# A nanobody against a bacterial DUF5615 protein

The target is a bacterial protein containing a DUF5615 domain, and the sequence used here may cover only that domain. The site takes in the target's C-terminal strand and tail, along with neighbouring helices and loops. All structures and binding effects described here are computed, and none has been measured.

Target sequence: MKIYADENIERSIVEGLRRRRIEVISARELGYHGKSDEFHIKKASELKAVILTHDVDFIKMAQEAKANHCGIIFSHPKNVTIGQCIRDVELIVSILTDEDMQNHIEFL

Starting nanobody: QVQLQESGGGLVQPGGSLRLSCAASGSSISGLQLGWYRQPPGKQREWVATISRFGYLYYADSVKGRFAISRDNAKNTVYLQMNDLKPEDTAVYYCNAWGRGIDSWGQGTQVTVSS

Residues are numbered sequentially along each chain, with no antibody numbering scheme. Each trial alters the parent, the best design so far, and is compared with it.

## Around the target's C-terminal strand

Trial 1, S52G in CDR2, leaves predicted affinity about the same. The serine rests against target F107, which glycine only grazes, while binder R53 gains a backbone hydrogen bond to F107 and binder W98 loses some contacts. The serine side chain seems dispensable here, but the parent stays.

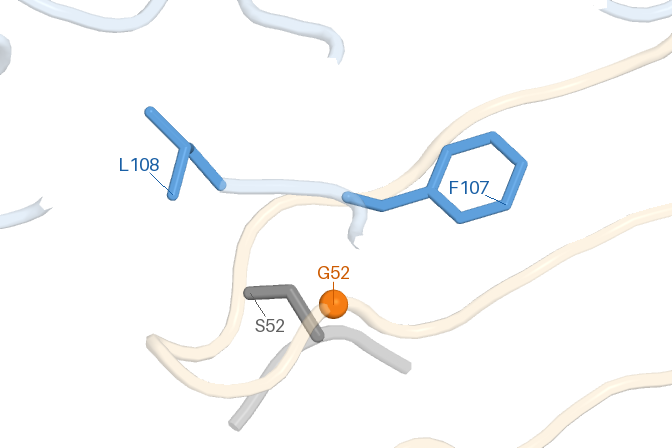
S52G beside target F107 and L108, with the old side chain gray, the new one orange and target residues blue. Only one of the repeated predictions is pictured each time, with dashes for its possible hydrogen bonds; the discussion ignores those that don't recur across predictions.

Trial 2, Q33Y+S52A, is predicted to destabilize the complex greatly. In the parent, CDR1's Q33 lies against target F107 and hydrogen-bonds to the backbone of I105 and F107. Tyrosine may be unable to reproduce those bonds, but the variant has no reliable pose, and the two changes cannot be separated.

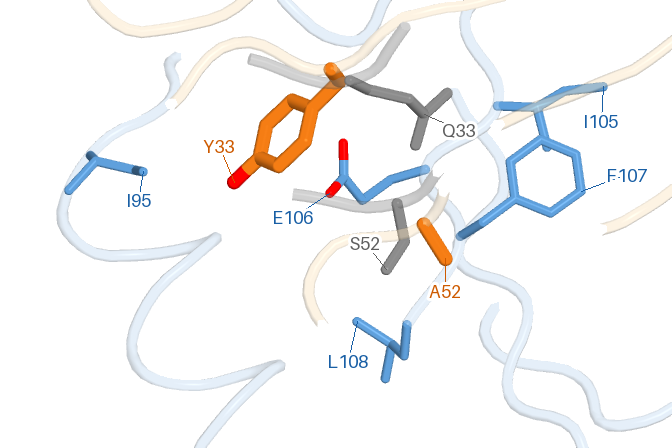
Q33Y+S52A near target I105, E106 and F107.

## CDR3 and the edge of CDR2

With W98P in trial 3, predicted affinity is higher. The CDR3 tryptophan touches target L96, M101, H104 and E106 and hydrogen-bonds to H104 and the D100 backbone, whereas proline only rests on H104. Elsewhere, binder Q33, Y37 and Q44 pick up target E106, Q63 and E64, respectively. A small shift in how the nanobody sits may outweigh the local losses. This variant becomes the parent.

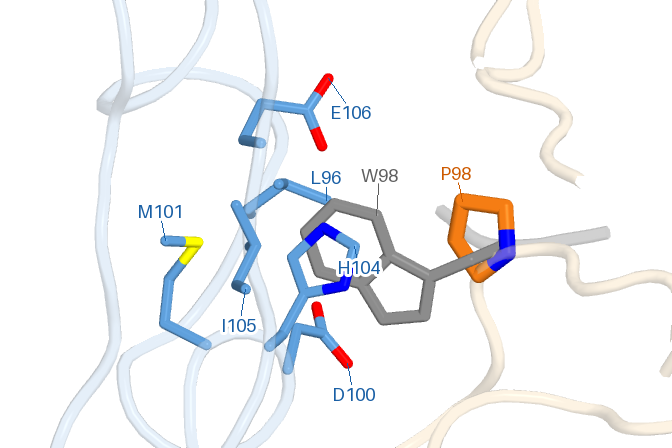
W98P among target L96, D100, M101, H104 and E106.

Trial 4, Y56N+L57S in CDR2, is predicted to stabilize the complex. Y56 lies against target N79 and V80 and hydrogen-bonds to the N79 backbone. Asparagine contacts N79 and L108 and bonds to the L108 backbone instead, while position 57 only brushes N79 before and after. A short amide plausibly suits the exposed end of the target chain, though neither change is tested alone. Both carry forward.

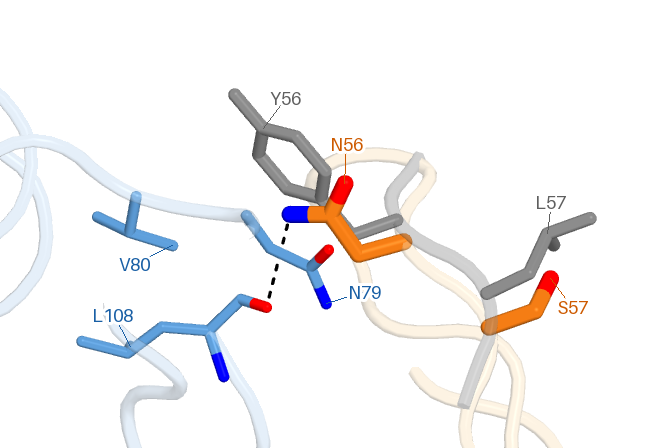
Y56N+L57S beside target N79, V80 and L108.

## The centre of CDR2 and the CDR3 loop

Predicted affinity is far lower in trial 5, S52N+R53H. The parent's S52 sits against target F107 and L108, while R53 lies along I92 and I95 and forms a salt bridge with E106. Asparagine may crowd the site, and histidine lacks arginine's reach and dependable charge, but no trustworthy pose emerges to check either idea.

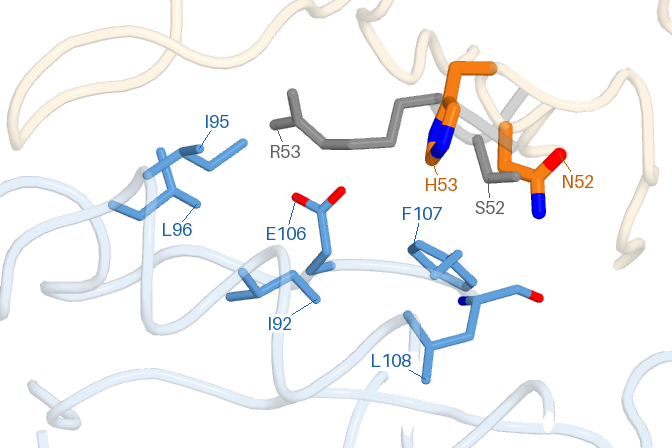
S52N+R53H near target I92, I95, E106, F107 and L108.

Trial 6, R100P in CDR3, makes no appreciable difference to predicted affinity. Both arginine and proline only skim target D100, so there is apparently little to lose in this parent. Arginine stays.

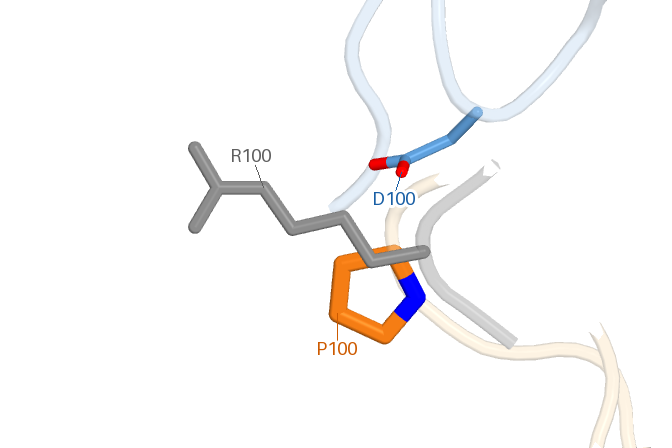
R100P beside target D100.

## Target helix 88–95 and the chain end

Trial 7, F54I in CDR2, is predicted to destabilize the complex. Phenylalanine nestles among target D88, L91, I92 and L108, whereas isoleucine just grazes D88. Binder R53 also trades contact with I92 for closer packing on E106. Hydrophobicity alone seems insufficient without the ring's breadth and reach.

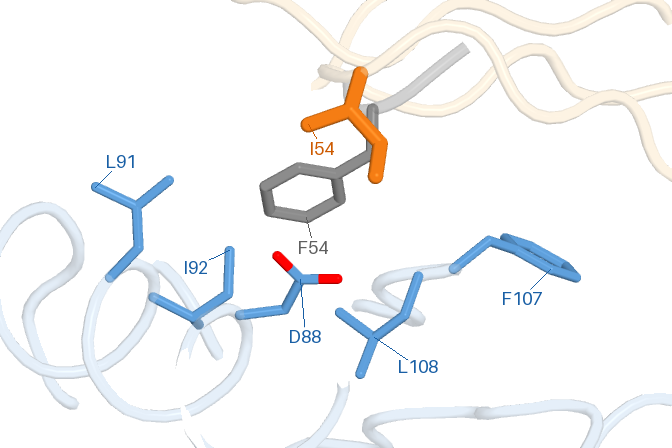
F54I facing target D88, L91, I92 and L108.

For F54H+G101H, trial 8, predicted affinity is lower. H54 hydrogen-bonds to target D88 but gives up phenylalanine's packing, and binder R53 loses I92 and I95. CDR3 position 101 has only slight contact with target D100 either way. A polar ring is probably a poor match for this largely nonpolar patch, although G101H may contribute.

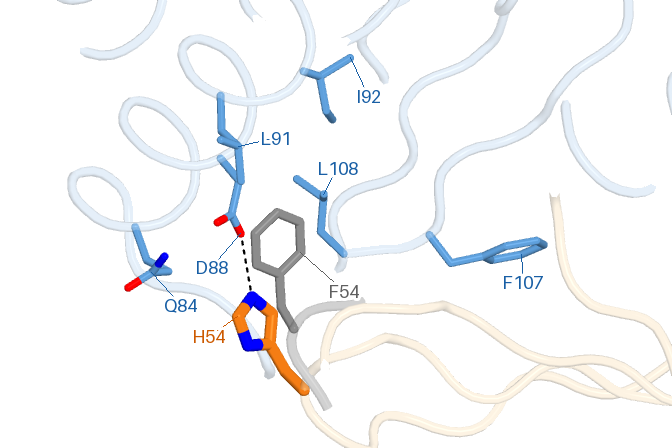
F54H facing target D88, L91, I92 and L108.

Trial 9, S52E, is predicted to destabilize the complex severely. Glutamate still touches target F107 and L108, but binder R53 loses I95, and F54 loses I92 and L108. The longer, charged side chain likely sits poorly against these nonpolar residues and pushes its neighbours out of place.

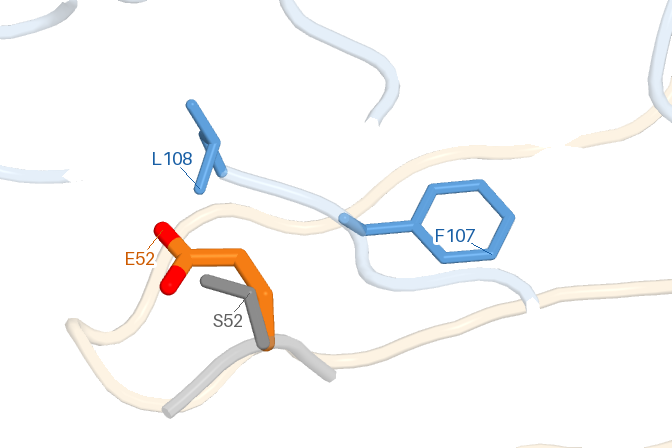
S52E against target F107 and L108.

Trial 10 pairs F54I+G99N, and predicted affinity is lower. Of phenylalanine's partners, isoleucine keeps only target L108, which binder N56 no longer packs against. In CDR3, G99 has no lasting contact and asparagine merely brushes target D100. The outcome resembles F54I alone, suggesting that G99N does not make up for the missing ring.

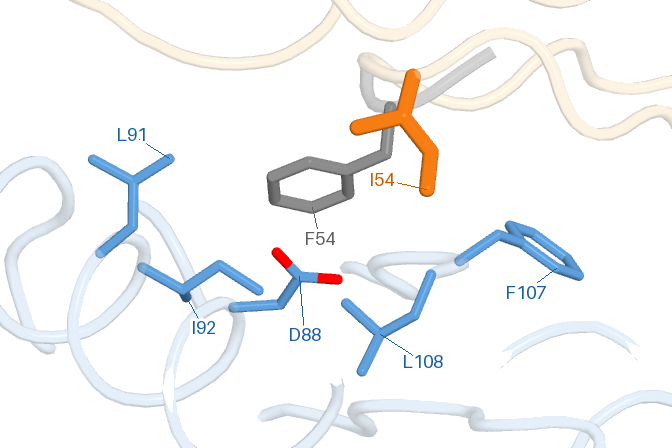
F54I near target D88, L91, I92 and L108.

## The surface around target F107

S52Q+Y58E, in trial 11, gives far lower predicted affinity. CDR2's Y58 normally covers target F74, F107 and L108 and hydrogen-bonds to the L108 backbone. Glutamate would replace that aromatic surface with a charge, while glutamine adds bulk at 52, beside F107 and L108. Either could be costly, and the variant's pose is too uncertain to say more.

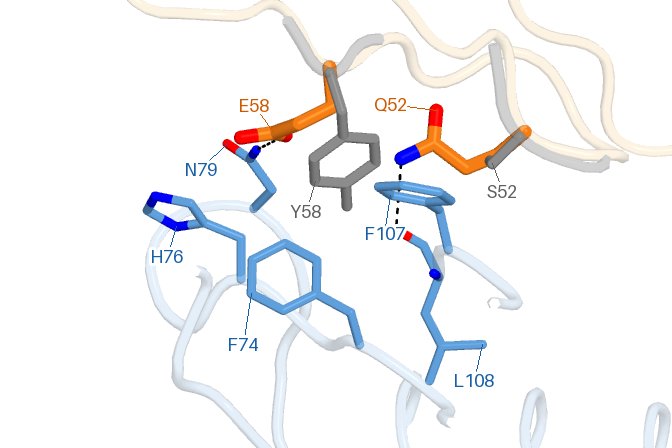
S52Q+Y58E near target F74, H76, F107 and L108.

Trial 12, S52F+R53V, is predicted to destabilize the complex heavily. Phenylalanine puts a large ring where serine fits against target F107 and L108, and valine cannot form arginine's salt bridge to E106. Crowding and lost charge pairing are both plausible, but again the model finds no convincing pose.

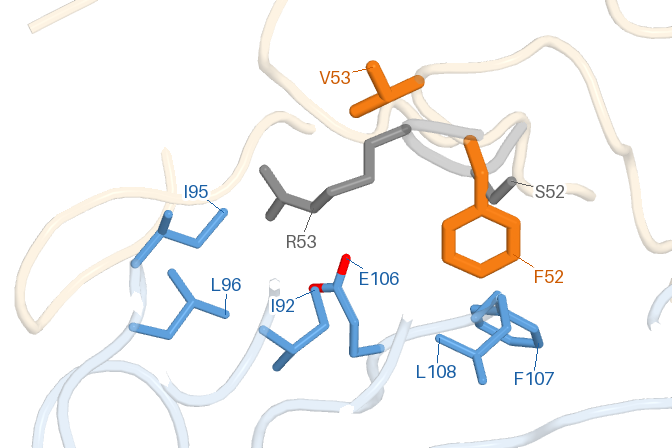
S52F+R53V laid onto the parent's pose, near target I92, E106, F107 and L108.

Predicted affinity is lower with T50L in trial 13. Both side chains at this CDR2 position touch target F107, but with leucine, framework W47 loses target Q63 and F107. The larger residue may displace the tryptophan, and a new salt bridge from binder R100 to target E99 does not offset the loss.

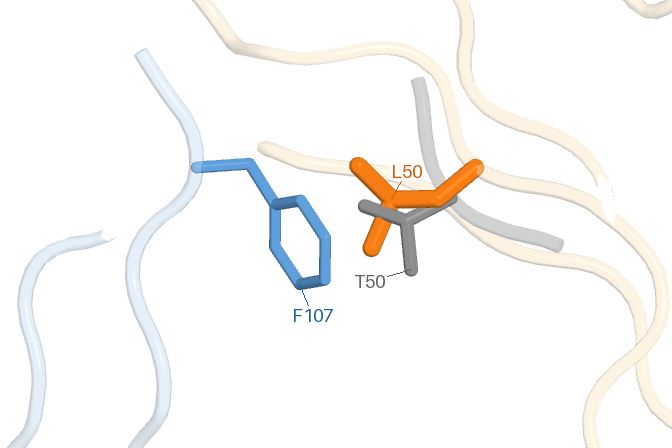
T50L against target F107.

## From CDR3 to CDR1 and CDR2

In trial 14, P98W+G99A, predicted affinity is higher. Proline touches only target H104, while the restored tryptophan also reaches L96. Position 99 has no stable contact as either residue. Binder W47 gains target V56, and Y58 gains H76 and N79, although Q33 and R53 each give up some packing.

Since removing this tryptophan helped in trial 3, its value probably depends on context, perhaps on alanine restraining the loop or on the altered CDR2. Neither change is isolated here, and both enter the parent.

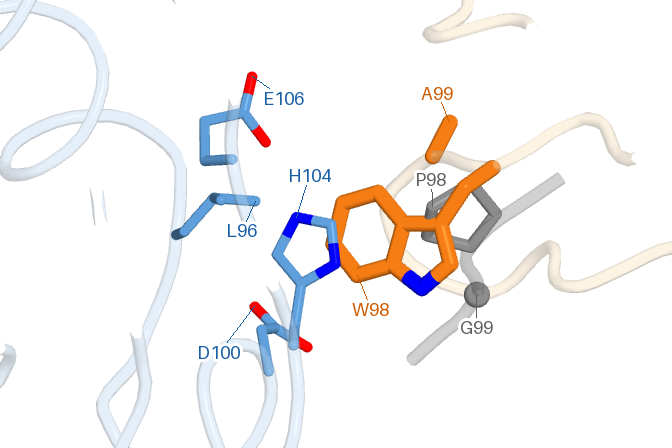
P98W+G99A near target L96, D100, H104 and E106.

Trial 15, Q33T, is predicted to destabilize the complex. Glutamine's hydrogen bonds to the target I105 and F107 backbone disappear, as does its packing on F107, and threonine only grazes E106. It is probably too short to reach the strand edge. Binder D61 also ends up near the like-charged target D57.

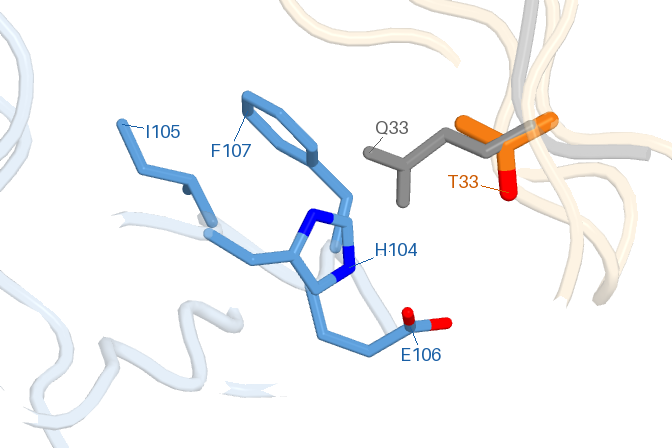
Q33T beside target I105, E106 and F107.

Trial 16 applies F54I to the current parent, and predicted affinity is again lower. Phenylalanine's contacts with target D88, L91, I92 and L108 shrink to a light touch on D88. Binder S52 loses a hydrogen bond to the L108 backbone, and R53 loses I92. The ring appears to support its neighbours too.

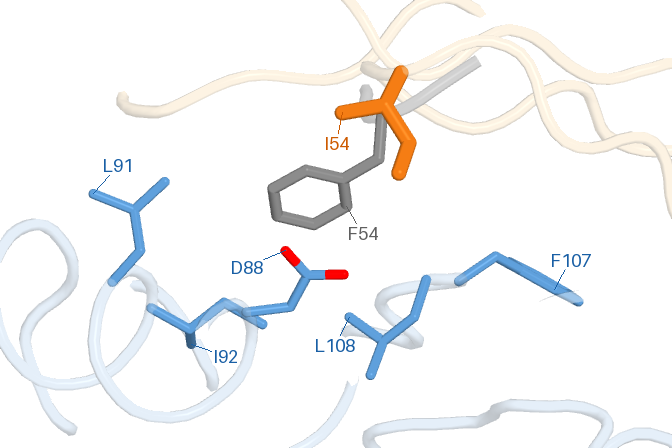
F54I beside target D88, L91, I92 and L108.

## The whole interface

The best design comes from trial 14. It differs from the start by Y56N+L57S+G99A, position 98 having returned to tryptophan, and its predicted affinity is far higher, with a confidently modelled interface.

Final nanobody: QVQLQESGGGLVQPGGSLRLSCAASGSSISGLQLGWYRQPPGKQREWVATISRFGNSYYADSVKGRFAISRDNAKNTVYLQMNDLKPEDTAVYYCNAWARGIDSWGQGTQVTVSS

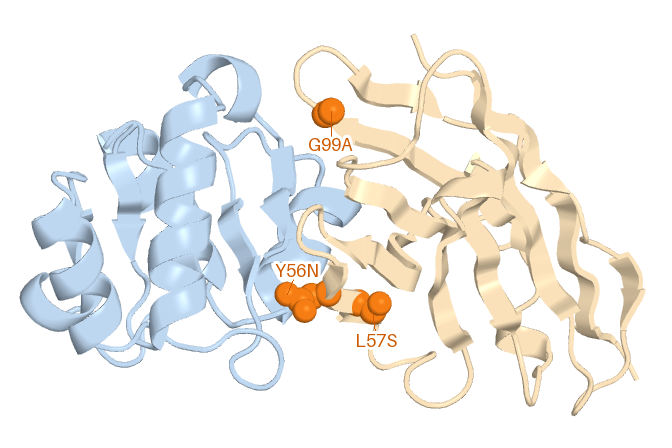
The final complex, with the target pale blue, the binder pale orange and side chains that differ from the start as orange spheres.

The predictions favor a binder that surrounds target F107 and L108 and satisfies the exposed backbone nearby. Binder Q33 supplies a long amide for the strand edge, while S52, N56 and Y58 hydrogen-bond to the L108 backbone. W47 and Y58 add aromatic packing around F107, and R53 pairs its charge with target E106, though these three are never changed alone.

At binder position 54, the predictions favor a broad nonpolar ring against target L91, I92 and L108. Position 52 does best small, as serine or glycine, and threonine suits 50 better than leucine. CDR3 is more accommodating, with W98 and A99 the preferred pair in this setting. The changes to avoid are added bulk or negative charge at 52, a shorter side chain at 33, and loss of the phenylalanine at 54.